# Side-chain preferences of a nanobody designed against a serine hydrolase domain

The target is a serine hydrolase domain-containing protein from leotiomyceta.

Target sequence: MDMLNPDDVDSAEREILQIAAEEGPFDGILGYSQGATLAAQVLIRYANENPFAAVDEMPFRFAVFINGATPGGLFALPDSEKPPQRVPLENIPEAALLFSVMKTTAGTTRLWPGRLSDGRGILTDGEVGMKLWNVDLDGIQIHVPTLHVRCLDDKSDYGEGLEKLCEPTLMSNYYHNNGHDFPRGNNELSTIAQLIRTTAERAL

Starting nanobody, numbered sequentially rather than by an antibody scheme: QVQLQESGGGLVQPGGSLRLSCAASGDNIRVTWGGWYRQSPGKQRELVATISISGSAYHVYSVKGRFTISRENAKNAWYLQMNSLKPEDTGVYYCHANIPGQLGSWGQGTQVTVSS

Predicted starting complex, target first:
């Protein structure tokens, strides 16, 4: 799945939501790396498409994000924004973050950098836009219990952007300083497992 | 077990300022996210501001520009500077902390009253 291909992203989100509708309800969703970012995108998409849904009407009642990143959001450009202003990539402040977060295996994308009339930077093909969700512009977007498992280091990780979009009182964190390695000690694994259980119990 | 201690509430006139403080105590703790919430009579507790372990702050729209959250990692403490206070800011202010590998914790609350 190419996170910079809007058709791949839309298809993946729809398929996950269809599975939840046909085979659910599910208690939770767990994602690793790109899968964690996609899980966050699914939760946000459903909530925005169903603004009055109660917590027990959500397709997943809690989430576990392992090495997740700031989620992107697909949207149809309104006619008043077509075509959006094309902007050189170096003039989008989040350009390096967009490509780092949304990594592509294909090496090319049909999207180009643009800017909306309100100043927000996007990637677009002229009909569909892709943005990064930003708590300062969009507010808290994820209101189910969440667990975030991350490896903190000085080289930056992209999980803070995802954490900022989640309700803080329903959020649990497990951070470690082993670089990019997942903790392997029995005590660390037991702590993570207990946090998953606790996160699930908050959703009941 | 982590304990949170709030301070700095009180009675103030509209336009005045207060500074709230929260300090976390316990063995070998590291607060990842510090937060401030408030609750007015008859209303649900609502988010006011958060600050991450890296010092990245978020403020809800109703307080943006008037309130500033900050933190001192060496003390496991965070603060809410409240300027240009309005009567609608009246309520009990609670601090909240996320701590790695543990459940989050709440303080006991400190009253803020903005009244002429």
């Amino acid at each position: 799945m190419d996170m910079l291909n809007p058709d791949d992203v839309d298809s993946a989100e729809r398929e996950i939501l269809q599975i939840a509708a046909e085979e659910g309800p599910f208690d939770g969703i767990l994602g690793y790396s790109q899968g964690a970012t996609l899980a966050a995108q699914v939760l946000i998409r459903y909530a925005n498409e169903n603004p009055f849904a109660a917590v027990d009407e959500m397709p997943f009642r809690f989430a576990v994000f392992i090495n997740g990143a700031t989620p992107g959001g697909l949207f149809a450009l309104p006619d008043s924004e077509k075509p959006p202003q094309r902007v050189p990539l170096e003039n989008i402040p989040e350009a390096a973050l967009l490509f780092s977060v949304m990594k592509t295996t294909a090496g090319t994308t049909r999207l180009w950098p643009g800017r909306l009339s309100d100043g927000r930077g996007i990637l677009t093909d002229g009909e569909v836009g892709m943005k990064l969700w930003n708590v300062d512009l969009d507010g808290i977007q994820i209101h189910v219990p969440t667990l975030h498992v991350r490896c903190l280091d000085d080289k930056s990780d992209y999980g803070e952007g995802l954490e900022k979009l989640c309700e803080p009182t329903l959020m649990s964190n497990y951070y470690h300083n082993n670089g990019h390695d997942f903790p392997r000690g029995n005590n660390e694994l037991s702590t993570i497992a207990q946090l998953i259980r606790t996160t699930a119990e908050r959703a009941l | 077990q982590v304990q949170l201690q709030e301070s700095g509430g009180g009675l103030v006139q509209p336009g005045g300022s207060l500074r709230l403080s929260c300090a976390a105590s316990g063995d070998n703790i590291r607060v990842t996210w510090g937060g401030w919430y408030r609750q007015s009579p008859g209303k649900q507790r609502e988010l006011v501001a958060t600050i991450s372990i890296s010092g990245s702050a978020y403020h809800v729209y109703s307080v943006k520009g008037r309130f500033t959250i900050s933190r001192e990692n060496a003390k496991n403490a965070w603060y809410l500077q409240m300027n240009s206070l309005k009567p609608e800011d009246t309520g009990v202010y609670y601090c909240h902390a996320n701590i790695p590998g543990q459940l989050g914790s709440w303080g006991q609350g400190t009253q803020v009253t903005v009244s002429s």

Nothing here rests on measured binding, and every structure and effect is a prediction.

## The CDR2 and CDR3 loops

The first variant combines Y58V in CDR2 with G101R in CDR3, and predicted affinity falls sharply. In the starting design, Tyr58 rests against target Val135, while Gly101 forms a backbone-to-backbone hydrogen bond with target Asn173. The variant cannot be placed reliably, so lost aromatic contact and crowding by arginine are only possible explanations.

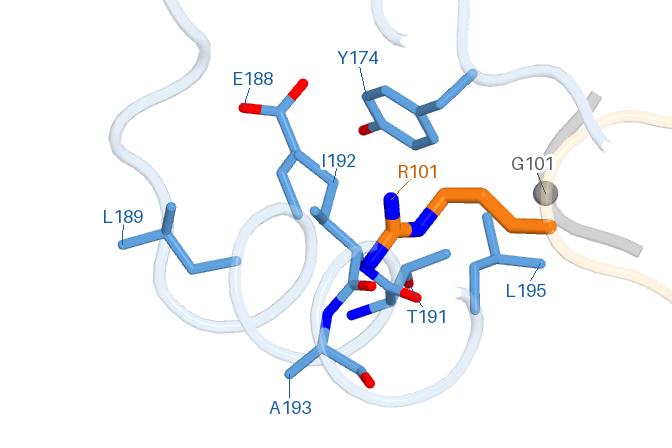
G101R is overlaid on the earlier pose near target Tyr174, Thr191 and Leu195, with the old side chain gray, the new one orange and target residues blue. Here and below, any dashes link polar atoms that lie close in one sampled model; only those that persist from model to model count as bonds in the text.

With S52D and S54Y, both in CDR2, the nanobody is predicted to bind much more weakly. Both serines hydrogen-bond to target Glu160 in the starting design. No dependable structure emerges, but aspartate would bring a negative charge beside that glutamate, and tyrosine may be too large to replace a serine there.

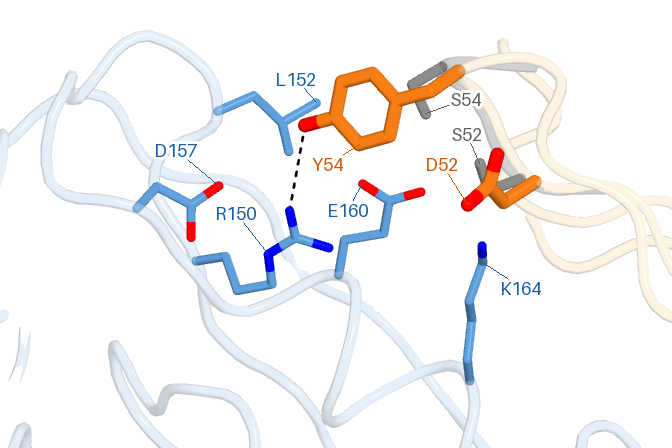
S52D and S54Y appear with target Asp157, Glu160 and Lys164.

Pairing Y58H in CDR2 with N98T in CDR3 lowers computed binding, so the starting design remains the current lead. There, Tyr58 meets target Val135, and Asn98 hydrogen-bonds to the backbone of target Pro168 and Met171. Histidine offers less nonpolar surface and threonine may not reach that backbone, although the variant's pose is too uncertain to tell.

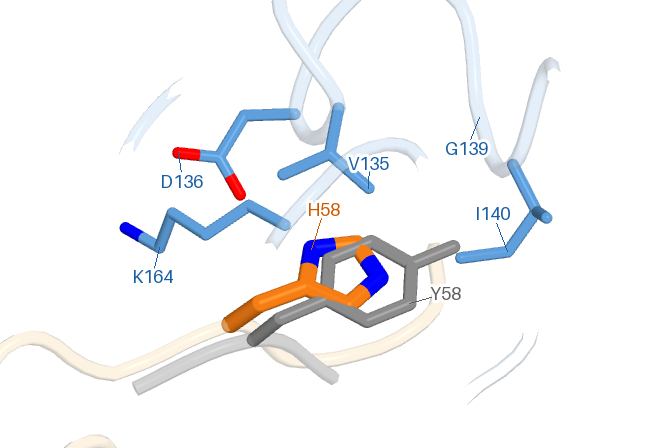
Y58H is shown near target Val135, Asp136 and Ile140.

The adjacent CDR3 substitutions G101A and Q102E raise predicted affinity, and both enter the current lead. Ala101 gives up glycine's backbone hydrogen bond and only grazes target Asn173, Thr191 and Leu195. Glu102 keeps glutamine's faint contact with target Leu195 and also brushes Ser172 and Arg202, while the binder's Leu103 now settles against that arginine. The added packing and an attraction between glutamate and arginine may both help, but neither substitution is tested alone.

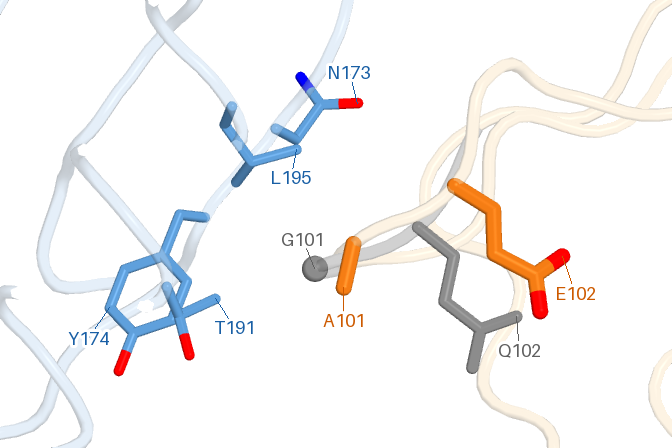
G101A and Q102E are drawn with target Asn173, Tyr174, Thr191 and Leu195.

I53K in CDR2 together with E102L in CDR3 is computed to be strongly unfavorable. Ile53 lies against target Leu152 and Tyr175, a largely nonpolar surface that would probably suit lysine poorly. Leucine at 102 also removes the negative charge near target Arg202. Neither idea can be checked, because the variant has no trustworthy pose.

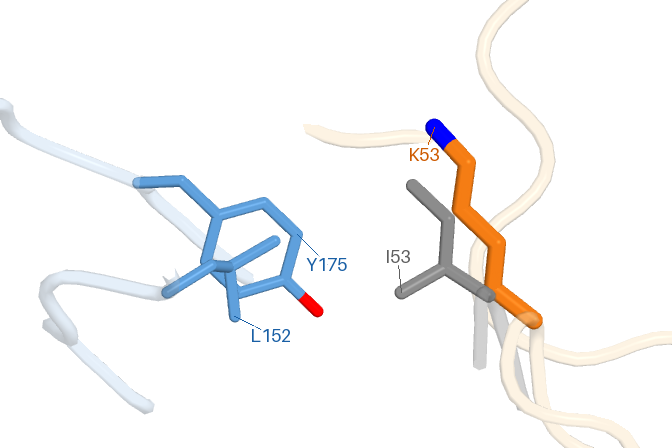
I53K is shown beside target Leu152 and Tyr175.

## CDR1 and the flanks of the interface

Computed binding goes down with the single CDR1 substitution T32V. Thr32 hydrogen-bonds to target Asn173 and sits against both Asn173 and Tyr175, whereas valine retains only the tyrosine contact. Since the two side chains are nearly identical in shape, the loss likely reflects the missing hydroxyl and the contact with asparagine that goes with it.

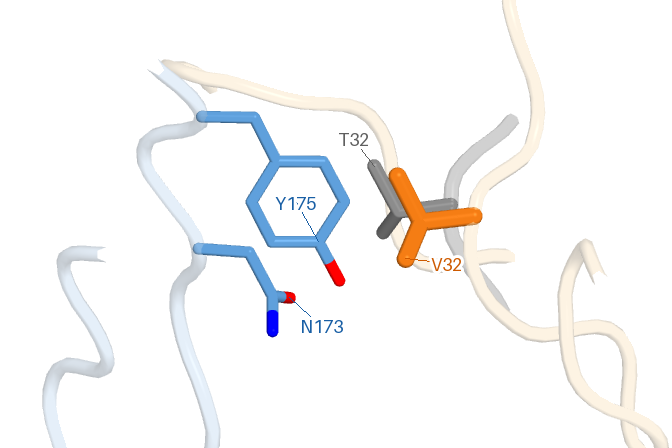
T32V appears with target Asn173 and Tyr175.

A variant carrying S56I in CDR2 and G104Y in CDR3 is, by the model, far less likely to bind. In the current lead, Ser56 hydrogen-bonds to target Lys164 and Gly104 lightly touches target Arg202. Isoleucine has no hydroxyl for that bond, and tyrosine may not fit where glycine sits, though the new contacts remain unresolved.

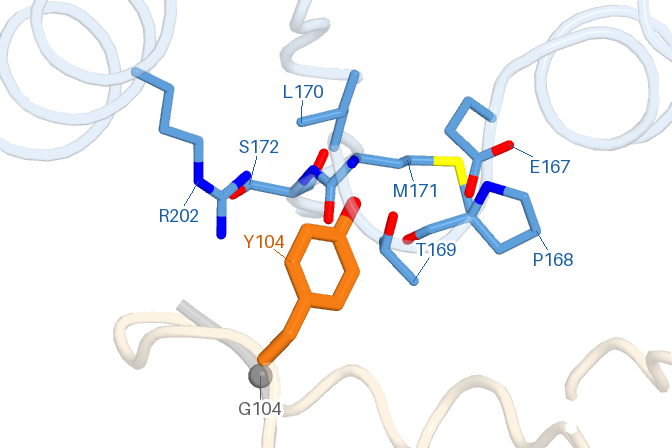
G104Y is superimposed on the earlier pose near target Thr169, Leu170 and Arg202.

G104S alone also lowers predicted affinity. Serine keeps the marginal contact with target Arg202 and adds another with Thr169, so the contacts do not explain the decline. The loop may need a backbone conformation that glycine adopts more easily.

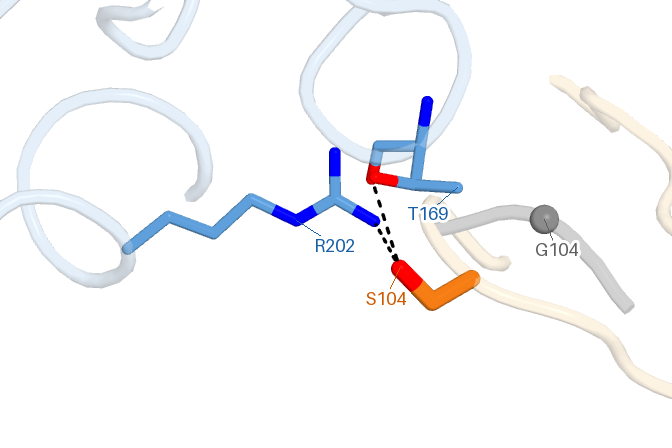
G104S is drawn with target Thr169 and Arg202.

## The surface around target Glu163 and Pro168

With W33Y in CDR1 and H96F in CDR3, the nanobody is predicted to bind more tightly, and this variant becomes the current lead. Tyr33 preserves tryptophan's hydrogen bond to target Glu163 and its packing against Glu163, Lys164 and Met171. Phe96 keeps histidine's contact with target Thr169 and extends to Pro168. An aromatic face suits the nonpolar ring of proline, which offers a plausible reason for the gain, although either substitution could contribute.

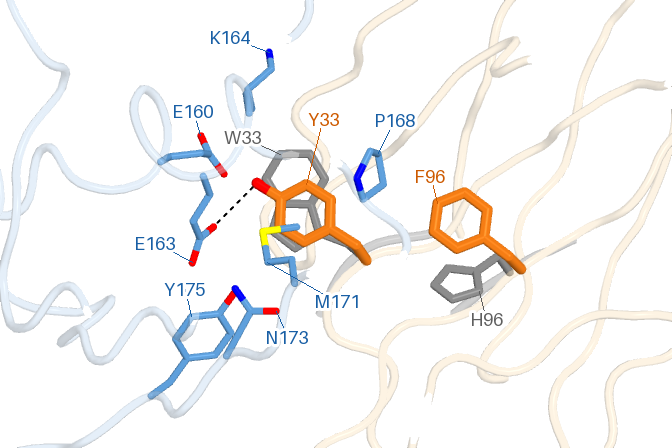
W33Y and H96F are shown among target Glu163, Lys164, Pro168 and Met171.

Predicted affinity drops steeply when Y58K in CDR2 is combined with F96P. This pair removes the rings that cover target Val135 and Asp136 (from Tyr58) and Pro168 and Thr169 (from Phe96). The model finds no convincing complex. Beyond the lost packing, proline may distort the backbone at the base of CDR3.

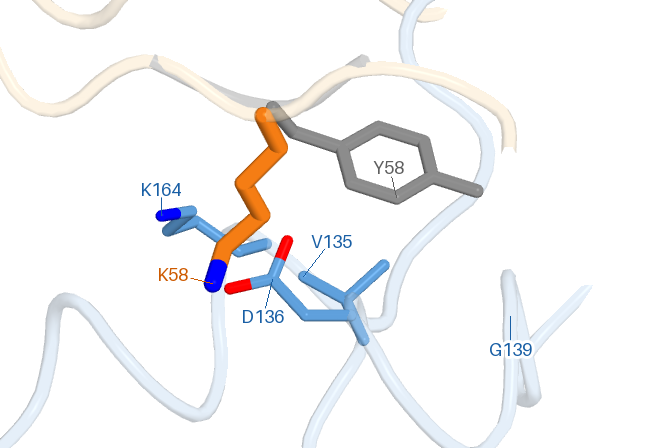
Y58K is placed on the earlier pose beside target Val135, Asp136 and Lys164.

Y33D with F96R is likewise computed to be highly unfavorable. Aspartate would put a like charge beside target Glu163, the hydrogen-bond partner of Tyr33, and arginine would replace the ring lying on target Pro168 and Thr169. No reliable pose supports a firmer account, but this surface appears to prefer neutral aromatic side chains.

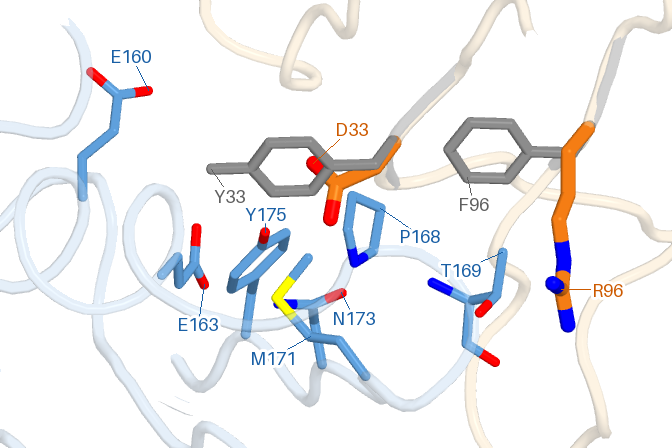
Y33D and F96R are overlaid on the earlier pose with target Glu163, Pro168, Thr169 and Met171.

## The target strand at Tyr175 and helix at Lys164

The CDR3 substitution P100Q makes computed binding go up and is carried forward. Pro100 only skims target Asn173, whereas Gln100 lies along target Tyr174 and Tyr175 and hydrogen-bonds to the backbone of the latter. The binder's Ala101 now forms the backbone hydrogen bond with target Asn173 and contacts Tyr174, and its Ser52 gains packing against target Glu160. Removing proline's constraint may let the loop align with the target strand while supplying an amide that can bond to it.

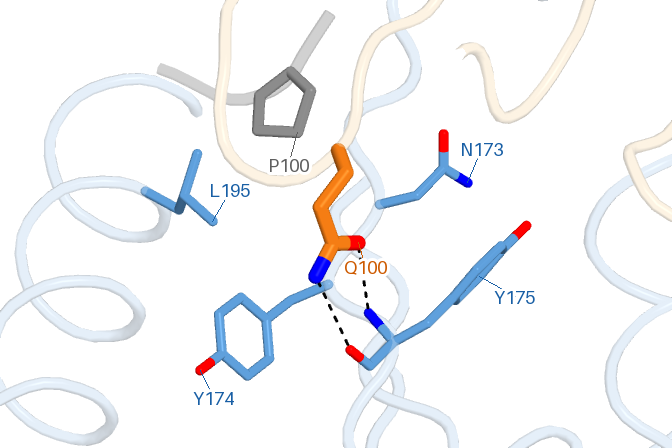
P100Q appears with target Asn173, Tyr174 and Tyr175.

S56A in CDR2 leaves predicted affinity essentially unchanged and is not retained. Alanine loses the hydrogen bond to target Lys164, making only light contact with that residue and Glu160. The bond therefore seems to contribute little, perhaps because water satisfies the lysine equally well.

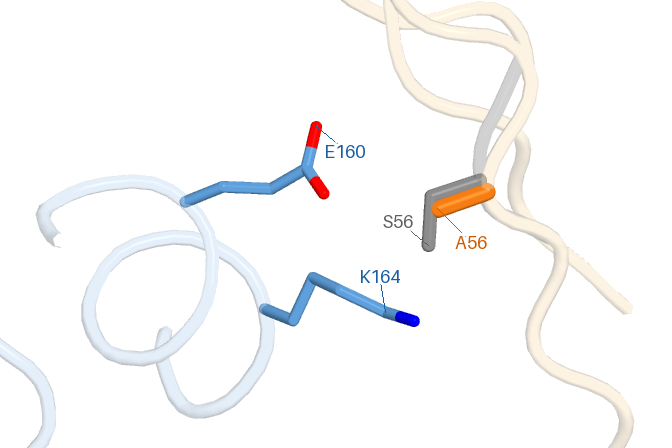
S56A is shown with target Glu160 and Lys164.

Much weaker binding is predicted for Y58I in CDR2 combined with N98F in CDR3. In the current lead, Tyr58 covers target Val135 and Asp136, and Asn98 hydrogen-bonds to the backbone of target Pro168. The variant's placement is uncertain, but phenylalanine's side chain cannot make that bond, and isoleucine lacks tyrosine's broad face.

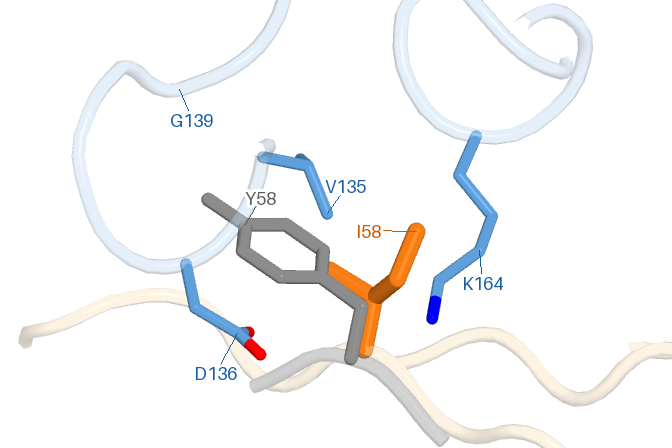
Y58I is drawn near target Val135, Asp136 and Lys164.

T32I in CDR1 with E102T in CDR3 is computed to be about neutral, and the current lead stands. Ile32 loses the hydrogen bond to target Asn173 but, unlike valine, stays against both Asn173 and Tyr175. Thr102 brushes target Ser172 and Leu195 much as glutamate does. Elsewhere, the binder's Asn98 gains a hydrogen bond to the backbone of target Met171, while its Leu47 and Thr50 lose their packing against target Pro168. These gains and losses may offset one another.

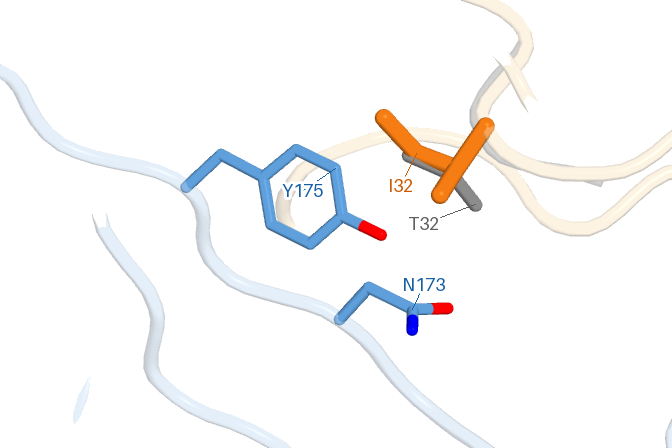
T32I appears beside target Asn173 and Tyr175.

The CDR2 pair S52I and S56Y sends computed binding down sharply. Ile52 still contacts target Glu160 but no longer hydrogen-bonds to it. Tyr56 leans on target Lys164 and hydrogen-bonds to Asp136 instead of to the lysine. The binder's Tyr33 gains a bond to the backbone of target Glu163 but loses its packing against Lys164, and framework Leu47 comes away from target Ile140 and Pro168. The larger side chains may displace neighboring contacts at a cost that the new hydrogen bonds do not repay.

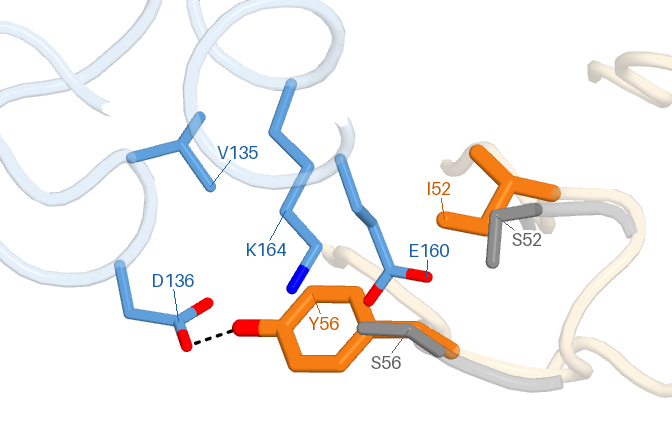
S52I and S56Y are shown with target Val135, Asp136, Glu160 and Lys164.

## The interface as a whole

The best design carries W33Y, H96F, P100Q, G101A and Q102E. It is predicted to bind far more tightly than the starting nanobody, and its interface is modelled with confidence.

Its sequence is: QVQLQESGGGLVQPGGSLRLSCAASGDNIRVTYGGWYRQSPGKQRELVATISISGSAYHVYSVKGRFTISRENAKNAWYLQMNSLKPEDTGVYYCFANIQAELGSWGQGTQVTVSS

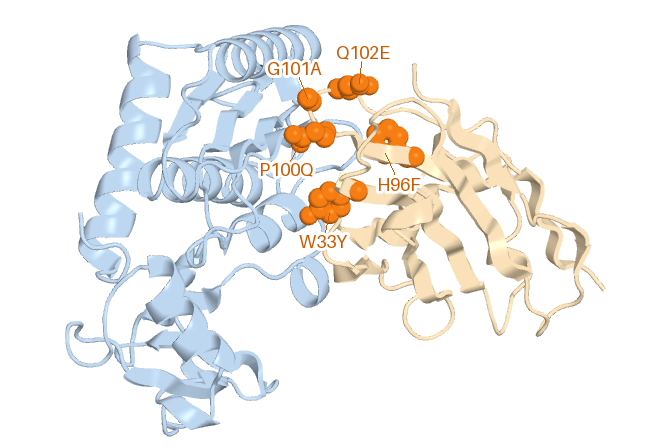
The whole complex shows the target in pale blue and the binder in pale orange, with side chains that differ from the start as orange spheres.

The predictions favor a binder that follows the target strand from Met171 to Tyr175 closely. Glutamine at binder position 100 is the only gain traced to a single substitution, and a small residue at 101 pairs with the backbone of target Asn173. Threonine at 32 is preferred to valine, although isoleucine is tolerated alongside E102T. Nearby, the binder's Leu103 covers target Thr198 and Arg202, and position 104 is best left as glycine.

Aromatic side chains are favored at binder positions 33, 58 and 96, facing target Glu163, Val135 and Pro168 respectively, with Asn98 bonding to the target backbone. Framework Tyr37, Leu47 and Trp106 add contacts around target Glu167 to Thr169, though they are never varied. Small hydroxyl-bearing residues at 52 and 54 suit target Glu160, while position 56 accepts either serine or alanine.

The predictions disfavor bulky replacements for the CDR2 serines, acidic residues facing target Glu160 or Glu163, and charges in place of aromatic or nonpolar contacts. These cautions come from paired substitutions, so they describe the interface more securely than they describe any single position.